# Fitting a minibinder to a bacterial PIN domain

A methionine near the end of a helix sits at the center of this site, flanked by loops carrying charged side chains. The target is a bacterial PIN domain-containing protein, and the binder is a 65-residue, three-helix minibinder. Every structure and binding effect here is computed, and none has been measured.

Target sequence: MSANGLLIDTHVLLWELMDSPRLSPDHRRALDSDVPKFVSAATIWEIAIKSAIGKLRMPNRLLEVLAESDIEGLLIRAEHAMQCALLPRHHGDPFDRMLIAQARLEGLTILTIDRAFRDYDVAVV

Starting binder: SPSEIYRAMIRQLEEMLENDDLSDDQREVLESMIEKLEEAIENGSDDETFKTLARRFEVIVEVIQ

The predicted pose of the binder on its target:
């Protein structure tokens, strides 16, 4: 079950940054491992949008906090965006579709609490 | 001293816990952080632990506030 790294979704990311007790044992084990940890630019964009419309509060120094937590940003490439169009229509959320596309192309394991990701050919914890 | 800073953090988290509108998730985060700060006072902590606790405290206060 080795992976090239972890791709952390919004919910799991915020729980990790706050050291929330809601983080599952499986997610905590993955996040405590030496495997590289990534957050997509799509996830940063989603957090910024949700903060702007009052659905969550964004940390003031989010990018610095990520760097200090050894979580690397993952850029969106044109091939990631094109791959989104080729995904089966199990899930309509464009942010989730981008994560799936990036995880498939980069060989990453998605950390999420949303079981809908399991409908795709990606590794999920 | 680190212990005085941790005690000030605890006081702020305890004040935040007085908010009746907290979700269960938010309350659990605040209570868990208080427990970790209390452990750091009792057991002592190194500079790396202090940096980690301070960063997490910062995020908690900004996200839950």
């Amino acid at each position: 079950m080795s992976a090239n790294g972890l791709l952390i979704d919004t919910h799991v990311l915020l729980w990790e940054l706050m050291d929330s007790p809601r983080l599952s044992p499986d997610h905590r084990r993955a996040l405590d491992s030496d495997v590289p940890k990534f957050v997509s630019a799509a996830t940063i964009w989603e957090i910024a949008i949700k903060s702007a419309i009052g659905k969550l509060r964004m940390p003031n120094r989010l990018l610095e906090v990520l760097a200090e937590s050894d979580i690397e940003g993952l850029l969106i490439r044109a091939e990631h965006a094109m791959q989104c169009a080729l995904l089966p229509r199990h899930h309509g959320d464009p942010f989730d579709r981008m994560l799936i596309a990036q995880a498939r192309l980069e060989g990453l394991t998605i950390l999420t609490i949303d079981r809908a990701f399991r409908d795709y050919d990606v590794a999920v914890v | 001293s680190p212990s005085e800073i941790y005690r000030a953090m605890i006081r702020q988290l305890e004040e935040m816990l007085e908010n009746d509108d907290l979700s269960d998730d938010q309350r659990e985060v605040l209570e868990s952080m208080i427990e970790k700060l209390e452990e750091a006072i009792e057991n002592g902590s190194d500079d790396e632990t202090f940096k980690t606790l301070a960063r997490r405290f910062e995020v908690i206060v900004e996200v839950i506030q």

The binder's second and third helices meet at that methionine, the target's Met18. Every swap is made in the binder, and each design is compared with the parent sequence, the best one so far.

## 1. Position 62

What does Glu62Asp, in the third helix, do? It is favored by the calculation and joins the parent sequence. Like glutamate, aspartate packs against the target's Asn60 and hydrogen-bonds to it, backbone included. It adds contact with target Pro59 and a backbone hydrogen bond to target Arg57, while binder Val59 also reaches Pro59. The shorter side chain may let the helix sit closer to this loop.

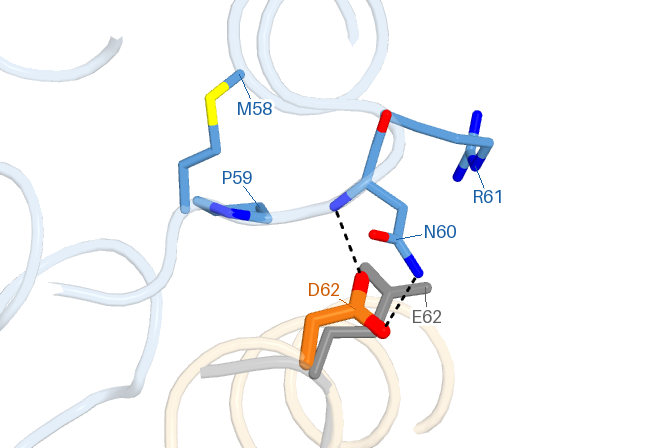
Glu62Asp beside target Pro59 and Asn60, with the old side chain gray, the new one orange and target residues blue. Dashes in these pictures mark polar contacts in a single prediction; a bond that most other predictions lack is treated as absent in the text.

## 2. Positions 32, 59, 62 and 63

How do Ser32Ala, Val59Ile, Asp62Glu and Val63Ile fare together? The calculation strongly disfavors them, so the parent sequence stays. Ala32 still touches target Pro21, and Ile63 adds target Leu17. However, Ile59 loses the target's Met18 and Pro59, and Glu62 makes none of aspartate's hydrogen bonds. Longer side chains may push the third helix outward, though no swap is isolated.

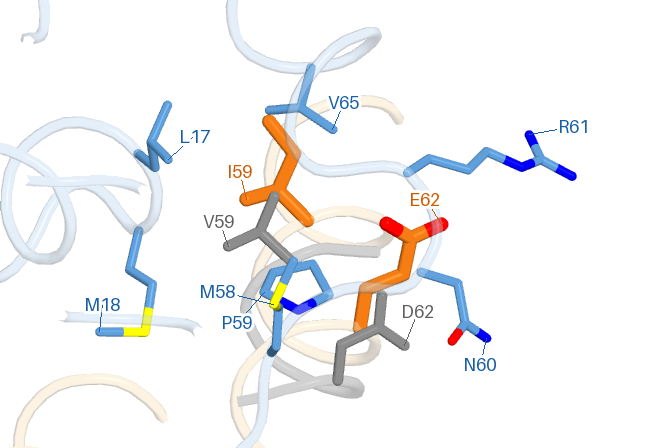
Asp62Glu and Val59Ile with target Leu17, Met18, Pro59, Asn60 and Val65.

## 3. Positions 25, 58, 62 and 63

What follows from Asp25Gly, Glu58Tyr, Asp62His and Val63Leu? This design is heavily disfavored and set aside. It cannot be placed reliably on the target, so its contacts are unknown. The swaps remove acids that met the target's Arg22, Arg61 and Asn60 and enlarge a side chain facing its Met18. Any of these could matter.

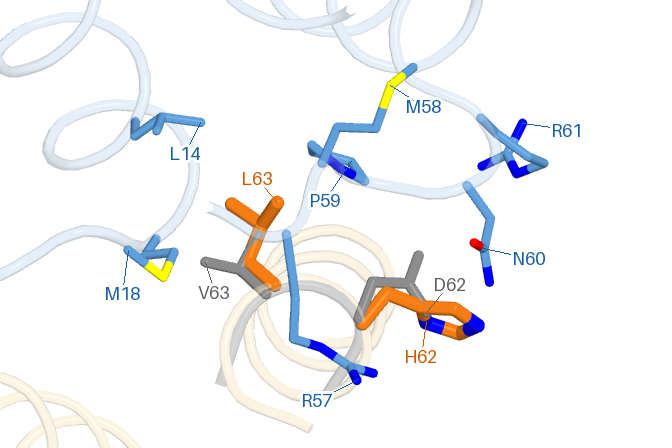
Val63Leu and Asp62His, laid onto the parent sequence's pose, near target Met18, Pro59 and Asn60.

## 4. Positions 2, 24, 29 and 32

What happens with Pro2Lys, Asp24Glu, Val29Ile and Ser32His? The calculation favors the set, which becomes the parent sequence. In the second helix, Glu24 forms a salt bridge with target Arg22, which aspartate only grazed. Ile29 keeps valine's contacts with target Met18 and Ser20. His32 retains target Pro21 and adds packing and a hydrogen bond to target Asp19. Lys2, like proline, makes no lasting contact.

Longer reach toward this loop plausibly helps, but the credit belongs to the group. The gain comes despite losing the salt bridge from binder Lys36 to Asp19 and the backbone bond from binder Asp62 to target Arg57.

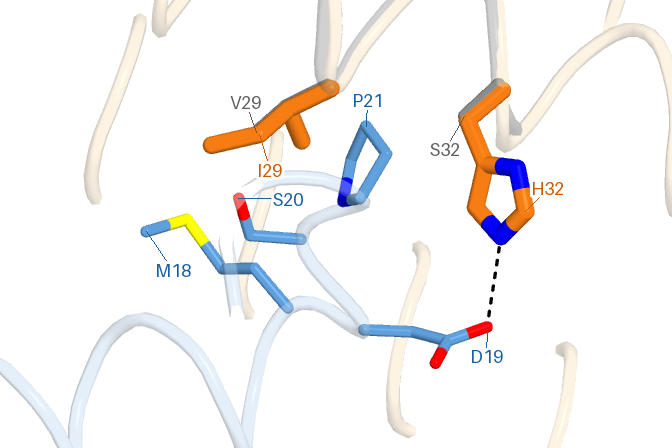
Val29Ile and Ser32His beside target Met18, Asp19, Ser20 and Pro21.

## 5. Positions 28, 29, 32 and 55

How does a design with Glu28Met, Ile29Ala, His32Tyr and Arg55Met compare? It is strongly disfavored and dropped. Met28 trades a salt bridge with target Arg22 for contact with Pro21, Ala29 scarcely reaches target Met18, and Tyr32 lacks the hydrogen bond to target Asp19. Met55 keeps the target's Val65 but loses its Glu68 and Ser69. Lost polar partners and thinner packing probably both contribute.

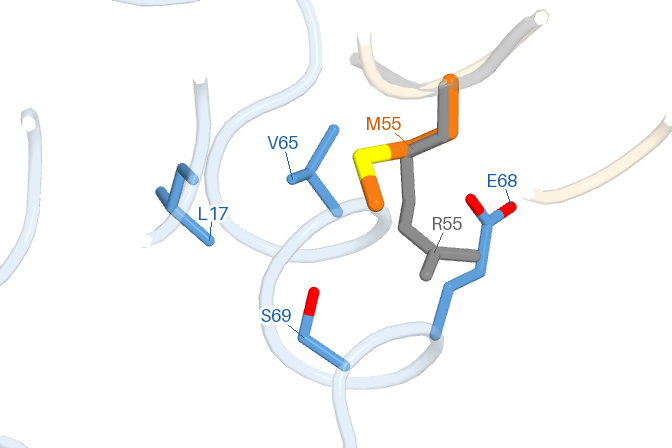
Arg55Met near target Leu17, Val65, Glu68 and Ser69.

## 6. Positions 36, 58, 63 and 65

What about Lys36Gln, Glu58Gln, Val63Thr and Gln65Phe? The calculation disfavors them by a wide margin, and none is kept. Gln36 gains a hydrogen bond to target Asp19, but neutral Gln58 cannot maintain the salt bridge to target Arg61. Thr63 brings a hydroxyl to the nonpolar patch, keeping the target's Met18 but losing its Pro59. Terminal Phe65 only brushes target Arg57, where glutamine packed. The losses may well add up.

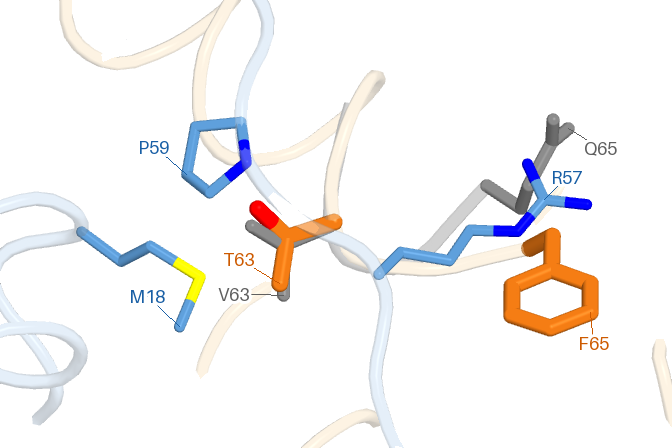
Val63Thr and Gln65Phe with target Met18, Arg57 and Pro59.

## 7. Position 62

What is the effect of Asp62Pro? It is strongly disfavored, and aspartate stays. Proline still rests against the target's Pro59 and Asn60 but makes no hydrogen bonds there. Farther off, binder Asp25 and Arg55 lose their bonds to target Trp15 and Ser69. Proline lacks both a carboxylate and a backbone NH, so missing bonds and a distorted helix are both plausible causes.

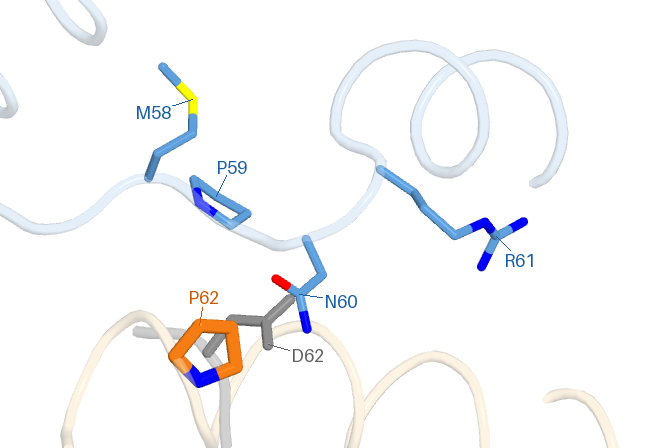
Asp62Pro beside target Met58, Pro59, Asn60 and Arg61.

## 8. Position 33

Does Met33Gln, in the second helix, matter? The calculation has no clear preference, so methionine remains. Neither residue steadily touches the target, which may explain why the added polarity is tolerated.

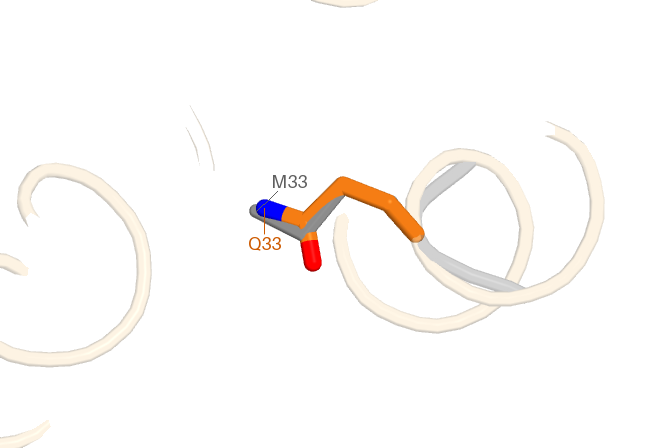
Met33Gln, with no target residue close enough to draw.

## 9. Position 39

How does Glu39Ser fare, later in that helix? It is neither favored nor disfavored, and is not adopted. The removed charge had no target partner, and serine finds none.

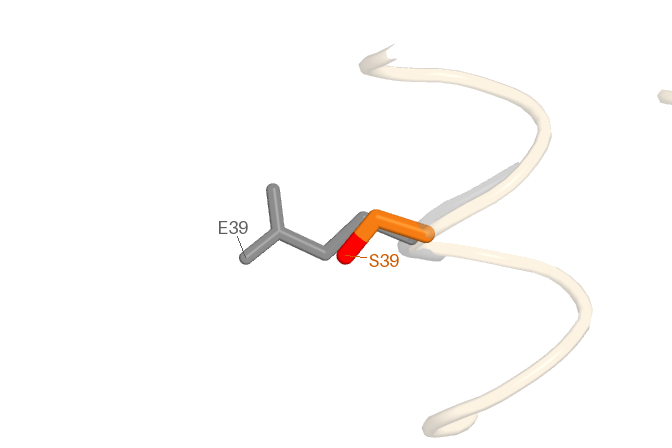
Glu39Ser, with no target residue nearby.

## 10. Positions 25, 59, 60 and 65

What comes of Asp25Glu, Val59Ile, Ile60Leu and Gln65Asn? They are heavily disfavored by the calculation and discarded. Glu25 gains a salt bridge to target Arg22, Leu60 keeps target Met18, and Asn65 largely slips off target Arg57. Ile59 again loses the target's Met18 and Pro59, and binder Ile64 also leaves Met18. The repeat suggests that valine fits position 59 better, although Val59Ile is never tested alone.

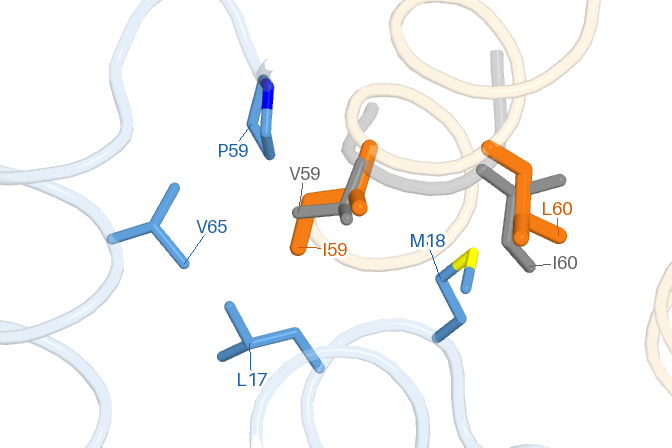
Val59Ile and Ile60Leu with target Leu17, Met18, Pro59 and Val65.

## 11. Positions 28, 32, 62 and 65

How do Glu28Val, His32Arg, Asp62Asn and Gln65Trp perform? The set is strongly disfavored, leaving the parent sequence in place. No dependable binding arrangement emerges. The replaced residues met the target's Arg22, Asp19, Asn60 and Arg57, so both ends of the interface change at once and the cause is unresolved.

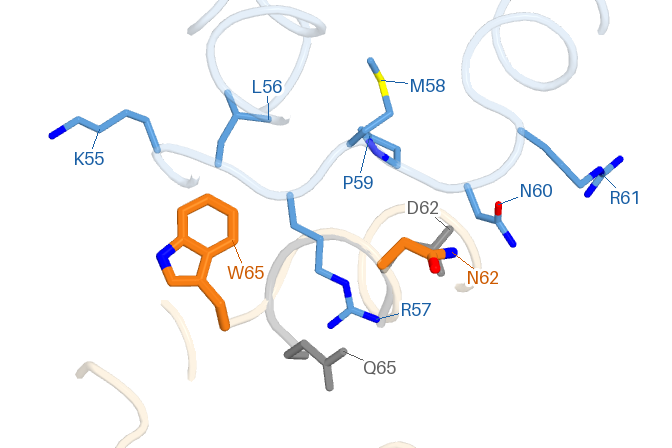
Asp62Asn and Gln65Trp near target Arg57, Pro59 and Asn60.

## 12. Position 12

What does Gln12Lys do in the first helix? The calculation rates it about level with the parent sequence, which stands. Neither side chain engages the target, so the new charge probably has little to act on.

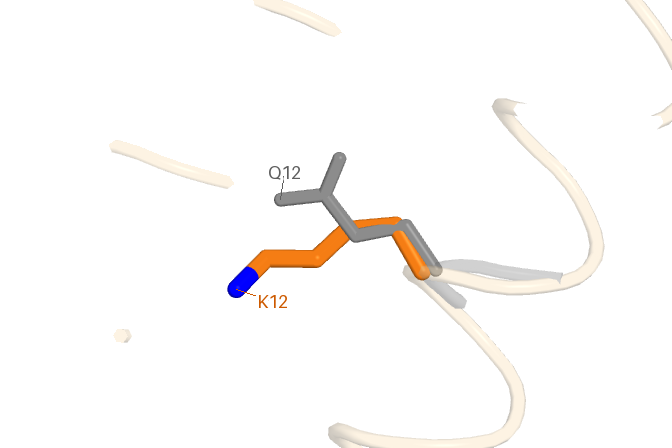
Gln12Lys, with no target residue in drawing range.

## 13. Position 25

How does Asp25Tyr, early in the second helix, compare? It is disfavored and left behind. Tyrosine keeps the hydrogen bond to target Trp15 and the contact with target Arg22, and adds packing on Trp15. Binder Asp62 regains its bond to target Arg57, but binder Ile64 loses target Met18. The bulky ring may shift the binder, though these contacts do not settle the cause.

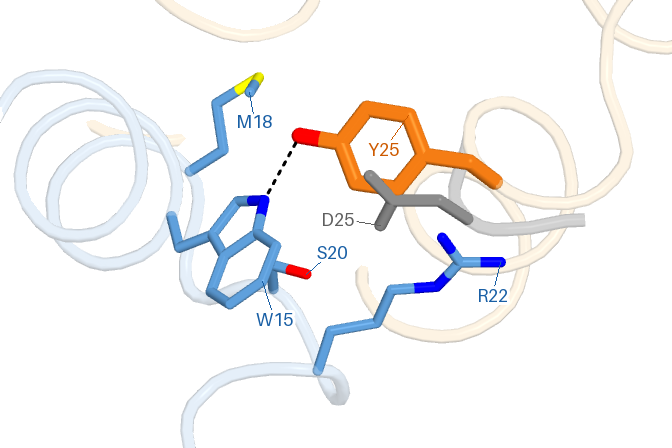
Asp25Tyr among target Trp15, Met18, Ser20 and Arg22.

## 14. Position 21

Does Asp21Glu, in the loop before the second helix, change anything? Neither version is clearly favored, so aspartate is retained. The charge is conserved, and neither acid holds a target contact.

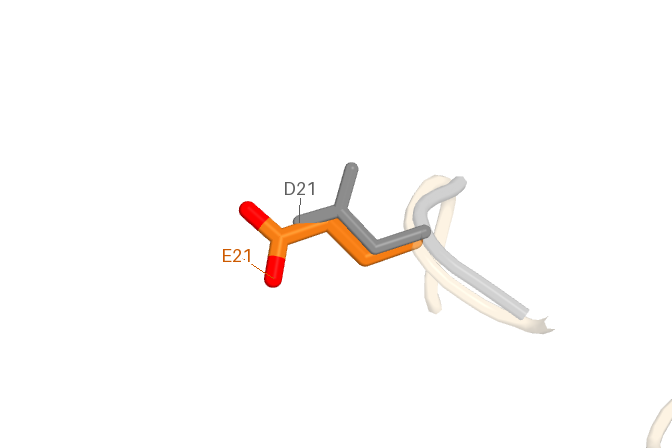
Asp21Glu, with no target residue close by.

## 15. Position 25

What results from Asp25Ala? The calculation finds it roughly equal to the parent sequence, which is kept. Alanine still touches target Arg22 but gives up the hydrogen bond to target Trp15. That bond and the negative charge therefore seem dispensable, and tyrosine's penalty more likely reflects its bulk.

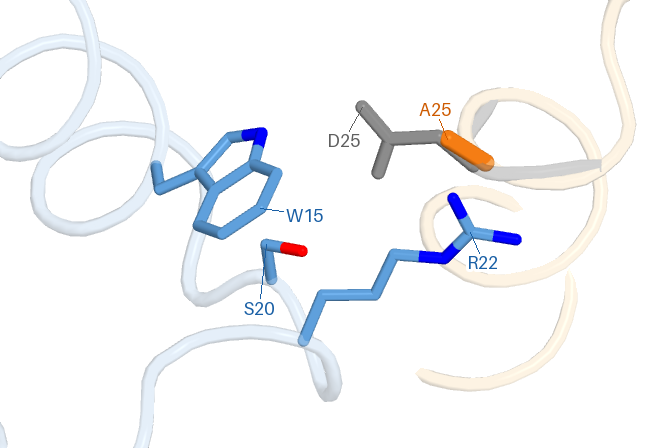
Asp25Ala near target Trp15, Ser20 and Arg22.

## 16. Position 54

What about Ala54Gln in the third helix? It is neither favored nor disfavored, and alanine stays. Although next to the binder's interface residue Arg55, this position makes no steady target contact with either side chain.

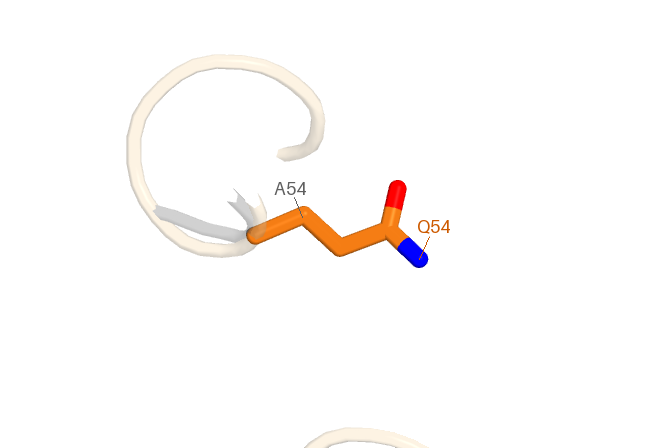
Ala54Gln, with no target residue near enough to show.

## What the target wants

The best design is design 4, carrying Pro2Lys, Asp24Glu, Val29Ile, Ser32His and Glu62Asp. The calculation favors it over the start and models its interface confidently.

Final binder: SKSEIYRAMIRQLEEMLENDDLSEDQREILEHMIEKLEEAIENGSDDETFKTLARRFEVIVDVIQ

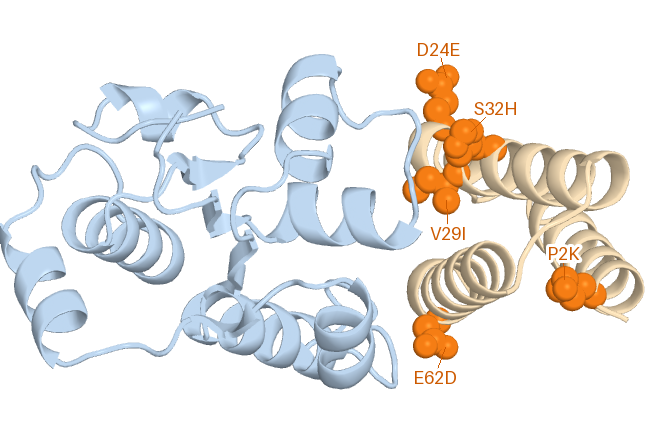
The final complex, target pale blue and binder pale orange, with side chains that differ from the start as orange spheres.

The predictions favor compact, branched, nonpolar side chains around the target's Met18, supplied by binder Ile29, Val59, Ile60, Val63 and Ile64. The clearest single preference is aspartate at binder position 62, hydrogen-bonded to target Asn60.

Around that center, the favored design pairs Glu24 and Glu28 with target Arg22, Glu58 with target Arg61, His32 and Arg56 with target Asp19, and Arg55 with target Ser69. Evidence for these pairings comes from grouped swaps or the modelled structure alone.

The predictions argue against proline at binder position 62 and tyrosine at 25, where aspartate or alanine serves. More tentatively, they discourage enlarging Val59, shrinking Ile29, making Val63 polar or neutralizing the acids at 28 and 58. The swaps tried at 12, 21, 33, 39 and 54 make little predicted difference.